# Design review: an antibody Fv against a Methylobacterium DUF1488 protein

The starting design is an antibody Fv that sits across a loop near the N-terminus of its target, a DUF1488 domain-containing protein from Methylobacterium. Nothing here is measured; all structures and outcomes are computed predictions.

Target: MPLERYTHGSPHYDAGTEGAIRFPMTDGQRVIACEITAEVLRDTFGEDGSDPLDEFLRHRAAIEAAASRAFDVGSFPNDLMELTTADFRGARPS

Starting design: VH: QVQLLESGAELARPGASVKLSCKASGYTFTTAYMQWVRQRPGQGLEWIGAIDPSDGLTRYSQKFKGKATLTADTSSSTASMQLSSLASEDSAVYYCARQEFTIDYWGQGTSVTVSS VL: DIQMTQSPSSLSASLGGKVTITCKANQDISNHLAWYQHKPGKGPRLLIYYASKLQSGISSRFSGSGSGRDYSFSISNLEPEDAATYYCLQTNKEPVTFGGGTKLEIK

Structure prediction before any mutation:
């Protein structure tokens, strides 16, 4: 079941995890709290020195696609889906 | 000083279409979603759908799929909603509203009246 | 769909008094609840978001509380300008849904 953007909450820095971006997505039935850290952004997209929120917004389509793939094949403890660099391996351009 | 200015009242016949507009000012139009909500006479508020002006992504309430079509023009900072195949039950006041963390600013409403 | 039961549907109160309005969801909405003031001919105005947070520029006479399925909204020291219809909105699940509204009259 693909995830889609949930438009009742914009992407933002997580108050509890410094450098992490939270963004809500939905499968049409429920809202999934998704998170990507600055480290994963840097390791995946290679943009040193960039503000993590700006980097997220530049790569939003790829990140949302990765979240959707991760949701289809995985579980997410603590009601949170944390993206890792592994979630981007299938989308790796070469 | 966020402002959302909605287009003027519409009078339409059954089966017609109308396009409502919502011009945003006082913020960067592409940084927030635009929500659409209606209020039928004597009724409460109903969510219609939303658009992200940055890339045109839309979400609709299932009730309004096929009825409403949302668009956004970033060059004019204007969100629009087309209502198609109008019927008497579509007579209502229609609002646009800005969504950041929450829905924080609303337009003044556009009255749509469908009469035979 | 999440049903929001708002009570009462109408009430009258005196200047300087206090009123409380409630919204109950038919499932947990995890504080994703906002309160709006709506006057005829105008768009709704946000008062309270995330159940209890006061919107910037809104008087501290307005307050919100609650959790889970049960939420309350209060106006203290009522003023003539508080005459309006008040709505709650849940945004925990699509379709996002409003309470039925509470019409407040100041006598």
């Amino acid at each position: 079941m693909p995830l889609e953007r949930y438009t009742h909450g914009s992407p933002h820095y997580d108050a509890g995890t410094e450098g992490a971006i939270r963004f809500p997505m939905t499968d049409g039935q429920r809202v999934i709290a998704c998170e990507i850290t600055a480290e994963v952004l840097r390791d995946t997209f290679g943009e040193d020195g960039s503000d993590p929120l700006d980097e997220f917004l530049r790569h939003r389509a790829a990140i949302e696609a990765a979240a959707s793939r991760a949701f289809d094949v995985g579980s997410f403890p603590n009601d949170l889906m944390e993206l890792t660099t592994a979630d981007f391996r299938g989308a790796r351009p070469s | 000083q966020v402002q959302l200015l909605e287009s003027g009242a519409e009078l339409a016949r059954p089966g017609a279409s109308v396009k409502l507009s919502c011009k945003a000012s006082g913020y960067t139009f592409t940084t927030a979603y635009m929500q659409w909500v209606r209020q039928r006479p004597g009724q409460g508020l109903e969510w219609i759908g939303a658009i992200d002006p940055s890339d045109g992504l839309t979400r609709y309430s299932q009730k309004f799929k096929g009825k409403a079509t949302l668009t956004a023009d970033t060059s004019s900072s204007t969100a629009s909603m087309q209502l198609s195949s109008l019927a008497s039950e579509d007579s209502a006041v229609y609002y646009c509203a800005r969504q950041e963390f929450t829905i924080d600013y609303w337009g003044q409403g556009t009255s749509v009246t469908v009469s035979s | 769909d999440i049903q929001m039961t708002q009570s009462p549907s109408s009430l009258s109160a005196s200047l300087g008094g206090k009123v409380t309005i409630t919204c109950k969801a038919n499932q947990d909405i995890s504080n994703h609840l906002a309160w709006y003031q709506h006057k005829p001919g105008k768009g709704p105005r946000l008062l309270i978001y995330y159940a209890s947070k006061l919107q910037s520029g809104i008087s501290s006479r307005f307050s919100g509380s609650g959790s889970g399925r049960d939420y309350s909204f209060s106006i203290s020291n009522l003023e003539p300008e508080d005459a309006a219809t008040y709505y709650c909105l849940q945004t925990n699940k699509e379709p996002v849904t409003f309470g039925g509204g509470t019409k407040l009259e100041i006598k």

HC and LC mark the antibody's heavy and light chains, each numbered sequentially. In CDR-H2, HC Asp52 forms salt bridges with target Arg5 and Arg60, HC Asp55 with target Arg5, and HC Arg59 with target Glu4. HC Tyr33 lies against target Arg5 and Thr7. Residues from both chains surround target His8, and the CDR-L3 backbone hydrogen-bonds to target Tyr6.

Each variant is made from the parent sequence, meaning the best design so far.

## LC N92R

LC Asn92, in CDR-L3, only grazes target Tyr6 and Val31. The predicted effect of N92R is improved target engagement relative to the parent sequence, and the change is kept. The arginine forms a salt bridge with target Asp79, while HC Phe101 gains contacts with target Ser10 and His12. A long, positive side chain probably helps by reaching a charge that asparagine leaves unused.

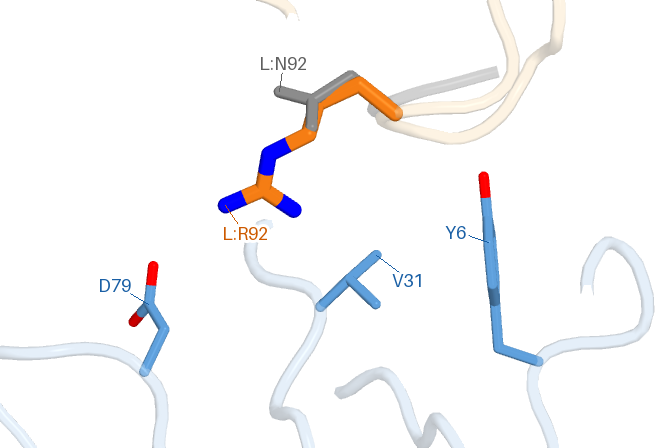
LC N92R with target Tyr6, Val31 and Asp79; the old side chain is gray, the new one orange and target residues blue. Only one of the repeated predictions is pictured each time, with dashes for its possible hydrogen bonds; the text goes by what most predictions agree on, which may be fewer bonds.

## HC F101L

HC Phe101, in CDR-H3, rests on target His12 and hydrogen-bonds through its backbone to target Ser10. In terms of predicted binding, F101L is a large step backward. No reliable complex emerges. The aromatic contact may matter in this context, but there are no new contacts to confirm that.

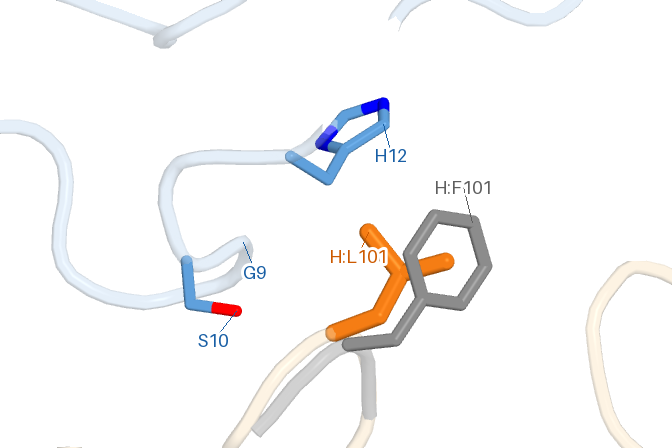
HC F101L overlaid on the parent pose, with target Gly9, Ser10 and His12.

## HC A50V + LC T91E

HC Ala50, in CDR-H2, touches target Thr7. LC Thr91, in CDR-L3, contacts target His8 and makes a backbone hydrogen bond to target Tyr6. With these changes, the modelled interaction is severely undermined, and the Fv's placement becomes uncertain. Added bulk or a partly buried charge could be responsible, but neither change is tested alone.

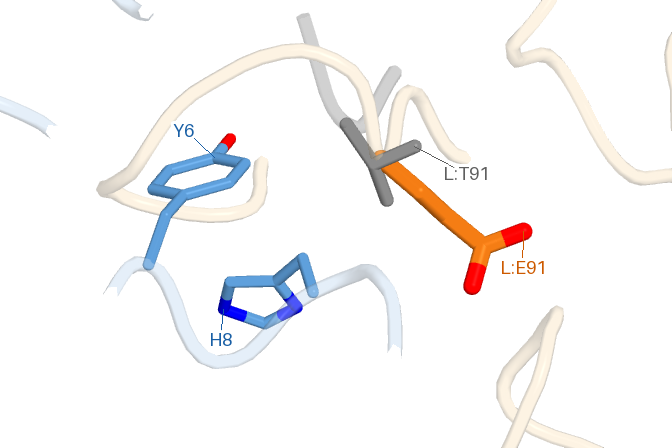
LC T91E overlaid on the parent pose, with target Tyr6 and His8.

## HC D55T

HC Asp55 pairs with target Arg5. Predicted affinity after D55T is sharply reduced. No dependable binding mode remains, plausibly because neutral threonine cannot supply the salt bridge.

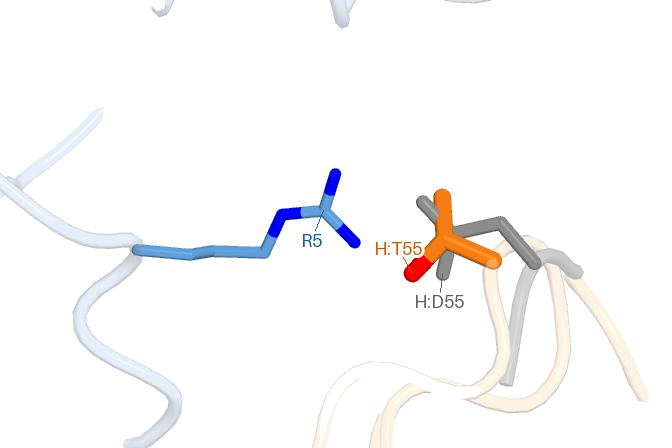
HC D55T overlaid on the parent pose, with target Arg5.

## HC Y33D

HC Tyr33, in CDR-H1, lies against target Arg5, Thr7 and Ser10 and hydrogen-bonds to target Arg60. The computed effect of Y33D is greatly reduced engagement, with no clear docking position. Aspartate could complement the arginines, but charge apparently cannot replace the ring's broad packing and the hydroxyl's reach.

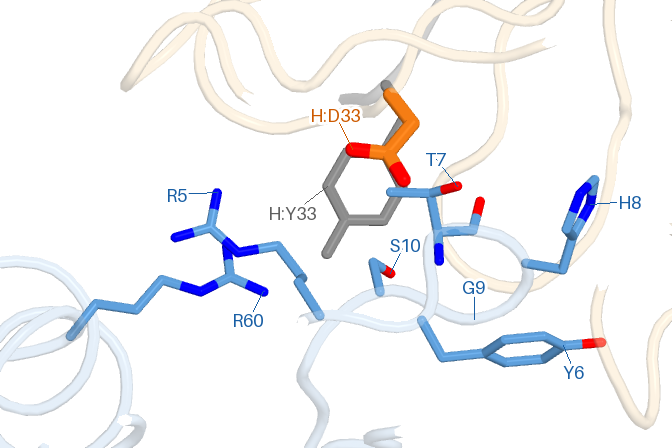
HC Y33D overlaid on the parent pose, with target Arg5 through Ser10 and Arg60.

## HC D55N

HC Asp55, a salt-bridge partner of target Arg5, becomes its neutral amide counterpart. For predicted binding, D55N is a major setback. The complex is again poorly defined. Since asparagine nearly preserves the shape and threonine also fails, negative charge is the likely requirement.

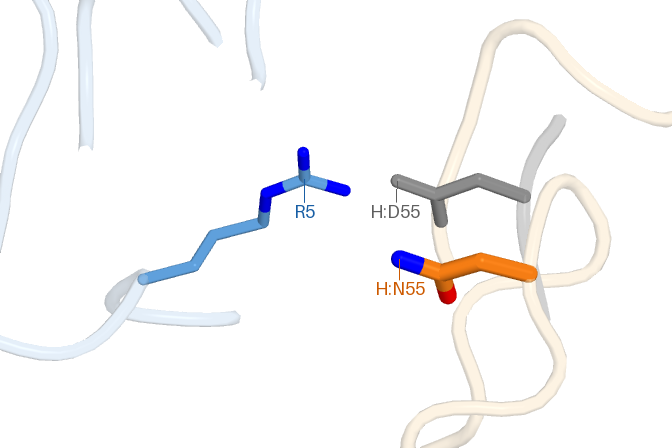
HC D55N beside target Arg5.

## LC K93L

LC Lys93, in CDR-L3, holds target Tyr6 through a backbone hydrogen bond. Due to K93L, the predicted interaction is reinforced, and the change joins N92R in the parent sequence. Leucine retains that bond and adds packing against target Arg30, although HC Ala50 loses contact with target Thr7. It probably suits the arginine's aliphatic stem while removing repulsion between positive charges.

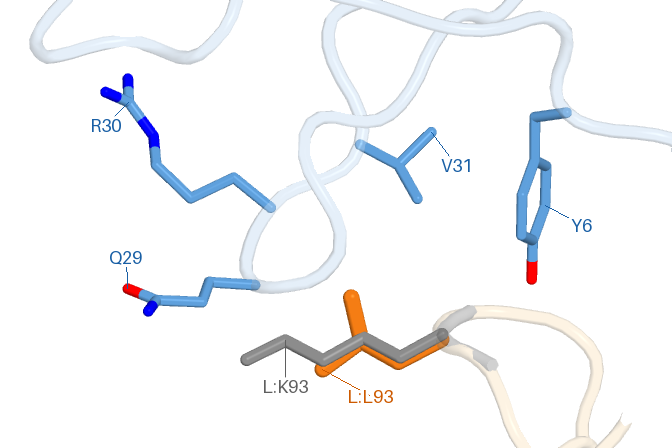
LC K93L with target Tyr6, Gln29, Arg30 and Val31.

## HC Y33T

HC Tyr33, which contacts target Arg5, Thr7 and Arg60, becomes a smaller hydroxyl-bearing residue. Expected affinity after Y33T is reduced. The Fv docks differently, with the threonine against target Ala15. It is probably too short to span the surface that tyrosine covers.

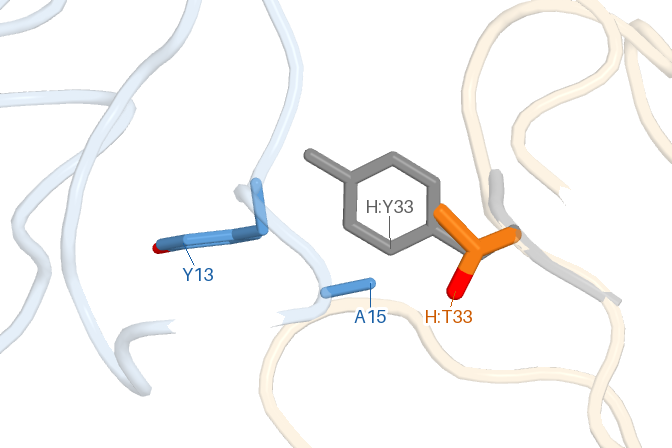
HC Y33T with target Tyr13 and Ala15, the parent overlaid on the variant's pose.

## HC Y33W

Tryptophan puts a larger ring where HC Tyr33 meets target Arg5, Thr7 and Arg60. Its predicted effect is much weaker engagement, and no trustworthy arrangement is found. Aromatic character alone seems insufficient: tyrosine's size, its hydroxyl or both may be needed.

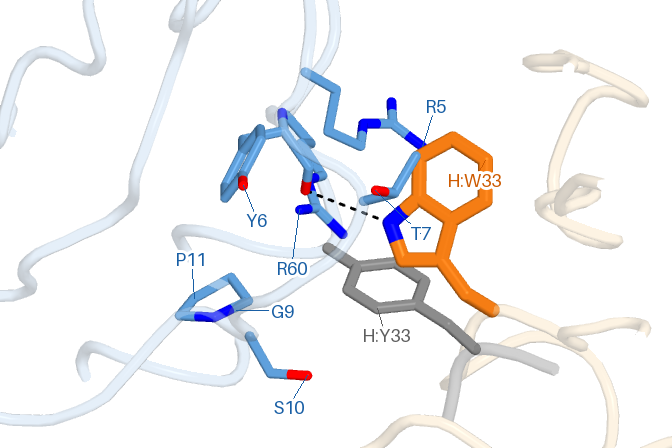
HC Y33W with target residues including Arg5, Thr7, Ser10 and Arg60.

## HC D52H

HC Asp52 bridges target Arg5 and Arg60. In terms of modelled binding, D52H falls far behind the parent sequence. The Fv finds no convincing position, probably because a bulkier, mostly neutral histidine gives up both salt bridges.

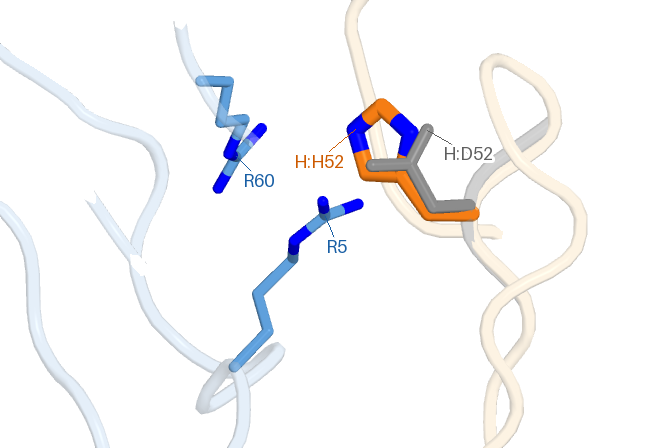
HC D52H overlaid on the parent pose, with target Arg5 and Arg60.

## HC Y33H + HC L57F

HC Tyr33 contacts target Arg5, Thr7 and Arg60, while HC Leu57, in CDR-H2, also leans on target Arg5. With this pair, the predicted interaction is badly weakened. The pose shifts, placing the histidine against target Ala15 and leaving the phenylalanine without a consistent partner. The resemblance to Y33T suggests that losing tyrosine contributes, though L57F may too.

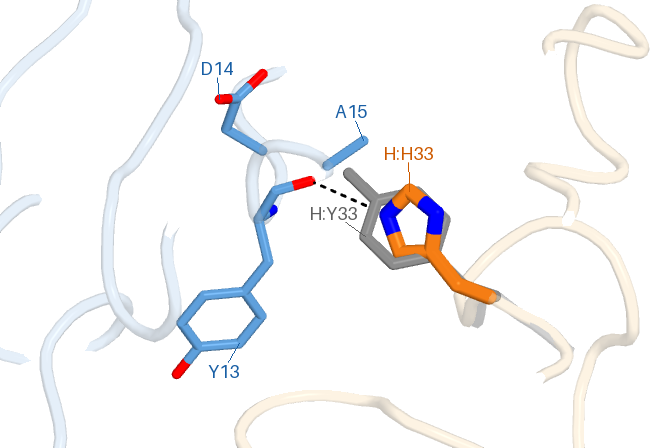
HC Y33H with target Tyr13, Asp14 and Ala15, the parent overlaid on the variant's pose.

## HC F101L + HC T102V

HC Phe101 rests on target His12, and its CDR-H3 neighbor Thr102 has no persistent target contact. Predicted affinity after F101L + T102V is improved, and both changes carry forward. Leucine keeps the packing and adds a backbone hydrogen bond to target Ser10, while valine still has no lasting partner.

The contacts do not explain why F101L fares so differently here. Valine may favor a helpful loop shape, but the parent sequence has also acquired LC K93L since F101L was tried alone, so T102V cannot take sole credit.

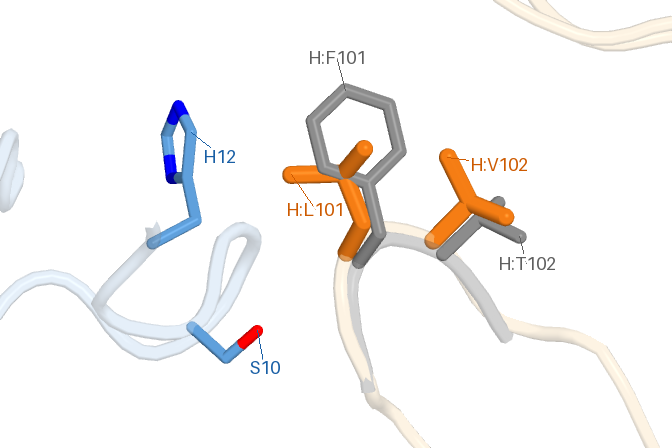
HC F101L + HC T102V with target Ser10 and His12.

## HC Q99D + LC E94F

HC Gln99, in CDR-H3, touches target His8, and LC Glu94, in CDR-L3, touches target Tyr6. The computed effect of the pair is a steep drop in engagement.

The aspartate hydrogen-bonds to target His8 and the Gly9 backbone, the phenylalanine spreads over target Tyr6, Thr7 and His8, and CDR-H1 gains contacts. However, HC Gln35 and Trp47 lose their hold on target His8, and HC Leu101 loses its bond to target Ser10. Disturbing the histidine's pocket may outweigh the additions.

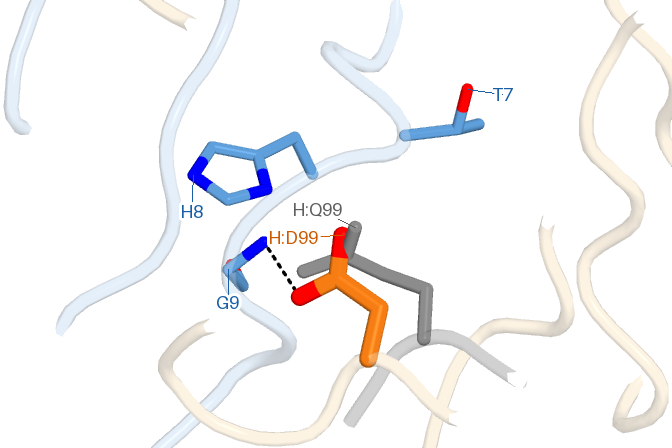
HC Q99D with target Thr7, His8 and Gly9.

## HC Y33T + LC L93K

HC Tyr33 contacts target Arg5, Thr7, Ser10 and Arg60. LC Leu93 lies against target Arg30 and bonds through its backbone to target Tyr6. In predicted binding, this pair is a long step back, with no well-defined complex. Both changes plausibly contribute, since Y33T is unfavorable alone and L93K reverses an earlier gain.

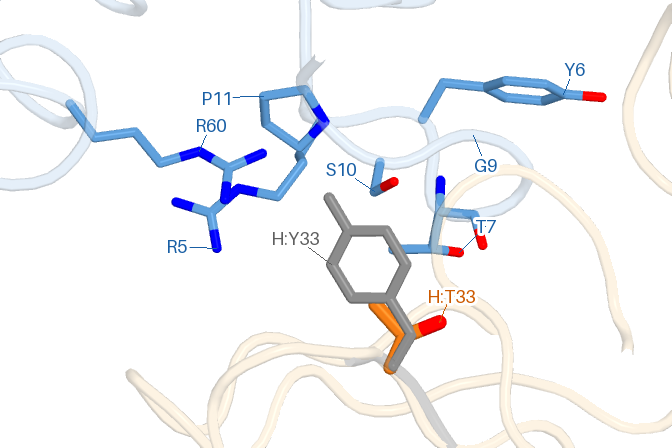
HC Y33T overlaid on the parent pose, with target residues including Arg5, Thr7, Ser10 and Arg60.

## HC A32K + HC Q99D

HC Ala32, in CDR-H1, makes no stable target contact, while HC Gln99 sits against target His8. Due to A32K + Q99D, the modelled interaction is strengthened, and both changes are kept.

The lysine only brushes target Ser10. The aspartate stays against target His8, hydrogen-bonds to the target Gly9 backbone and uses its own backbone to bond to target Ser10. HC Tyr33 gains contacts with target Gly9 and Ser10, and HC Thr31 reaches target Leu53. Losses include the HC Leu101 bond to target Ser10 and LC Thr91 packing on target His8.

A closer fit along the target loop may explain the gain, though neither change is isolated. Unlike in the other Q99D variant, HC Gln35 and Trp47 keep their contacts with target His8.

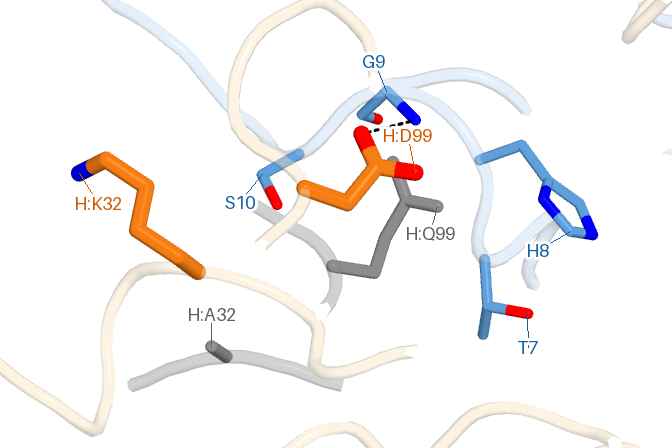
HC A32K + HC Q99D with target Thr7, His8, Gly9 and Ser10.

## HC A32K + Q99D + F101L + T102V with LC N92R + K93L

This combination is the best design overall. Its interface is confidently modelled, and its predicted binding is far better than the starting design's.

Final design: VH: QVQLLESGAELARPGASVKLSCKASGYTFTTKYMQWVRQRPGQGLEWIGAIDPSDGLTRYSQKFKGKATLTADTSSSTASMQLSSLASEDSAVYYCARDELVIDYWGQGTSVTVSS VL: DIQMTQSPSSLSASLGGKVTITCKANQDISNHLAWYQHKPGKGPRLLIYYASKLQSGISSRFSGSGSGRDYSFSISNLEPEDAATYYCLQTRLEPVTFGGGTKLEIK

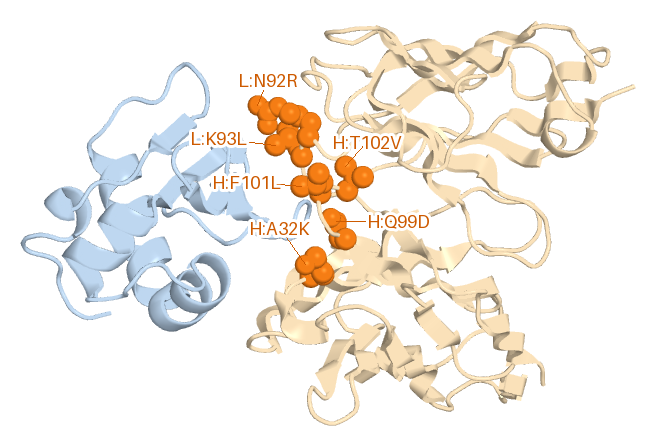
The final complex, with the target pale blue, the Fv pale orange and side chains that differ from the start as orange spheres.

## What this target wants from a binder

The predictions favor aspartates at HC 52 and 55 facing target Arg5, with the former also engaging target Arg60. They favor tyrosine at HC 33, where it spans the target loop and bonds to target Arg60. Target His8 appears best held by HC Gln35, Trp47 and Asp99 together with LC Glu94 and Val96. In CDR-L3, the preference is for a long positive side chain at LC 92 toward target Asp79, and a hydrophobic one at LC 93 against target Arg30.

Some preferences depend on context: HC Leu101 is favored only in designs that also carry HC Val102, and HC Asp99 only alongside HC Lys32, so these are best transferred as pairs. The predictions argue against removing either CDR-H2 negative charge, or replacing HC Tyr33 with aspartate, threonine or tryptophan. They also disfavor HC Y33H + HC L57F, HC A50V + LC T91E and HC Q99D + LC E94F. The last of these suggests that extra contacts are a poor trade for an intact pocket around target His8.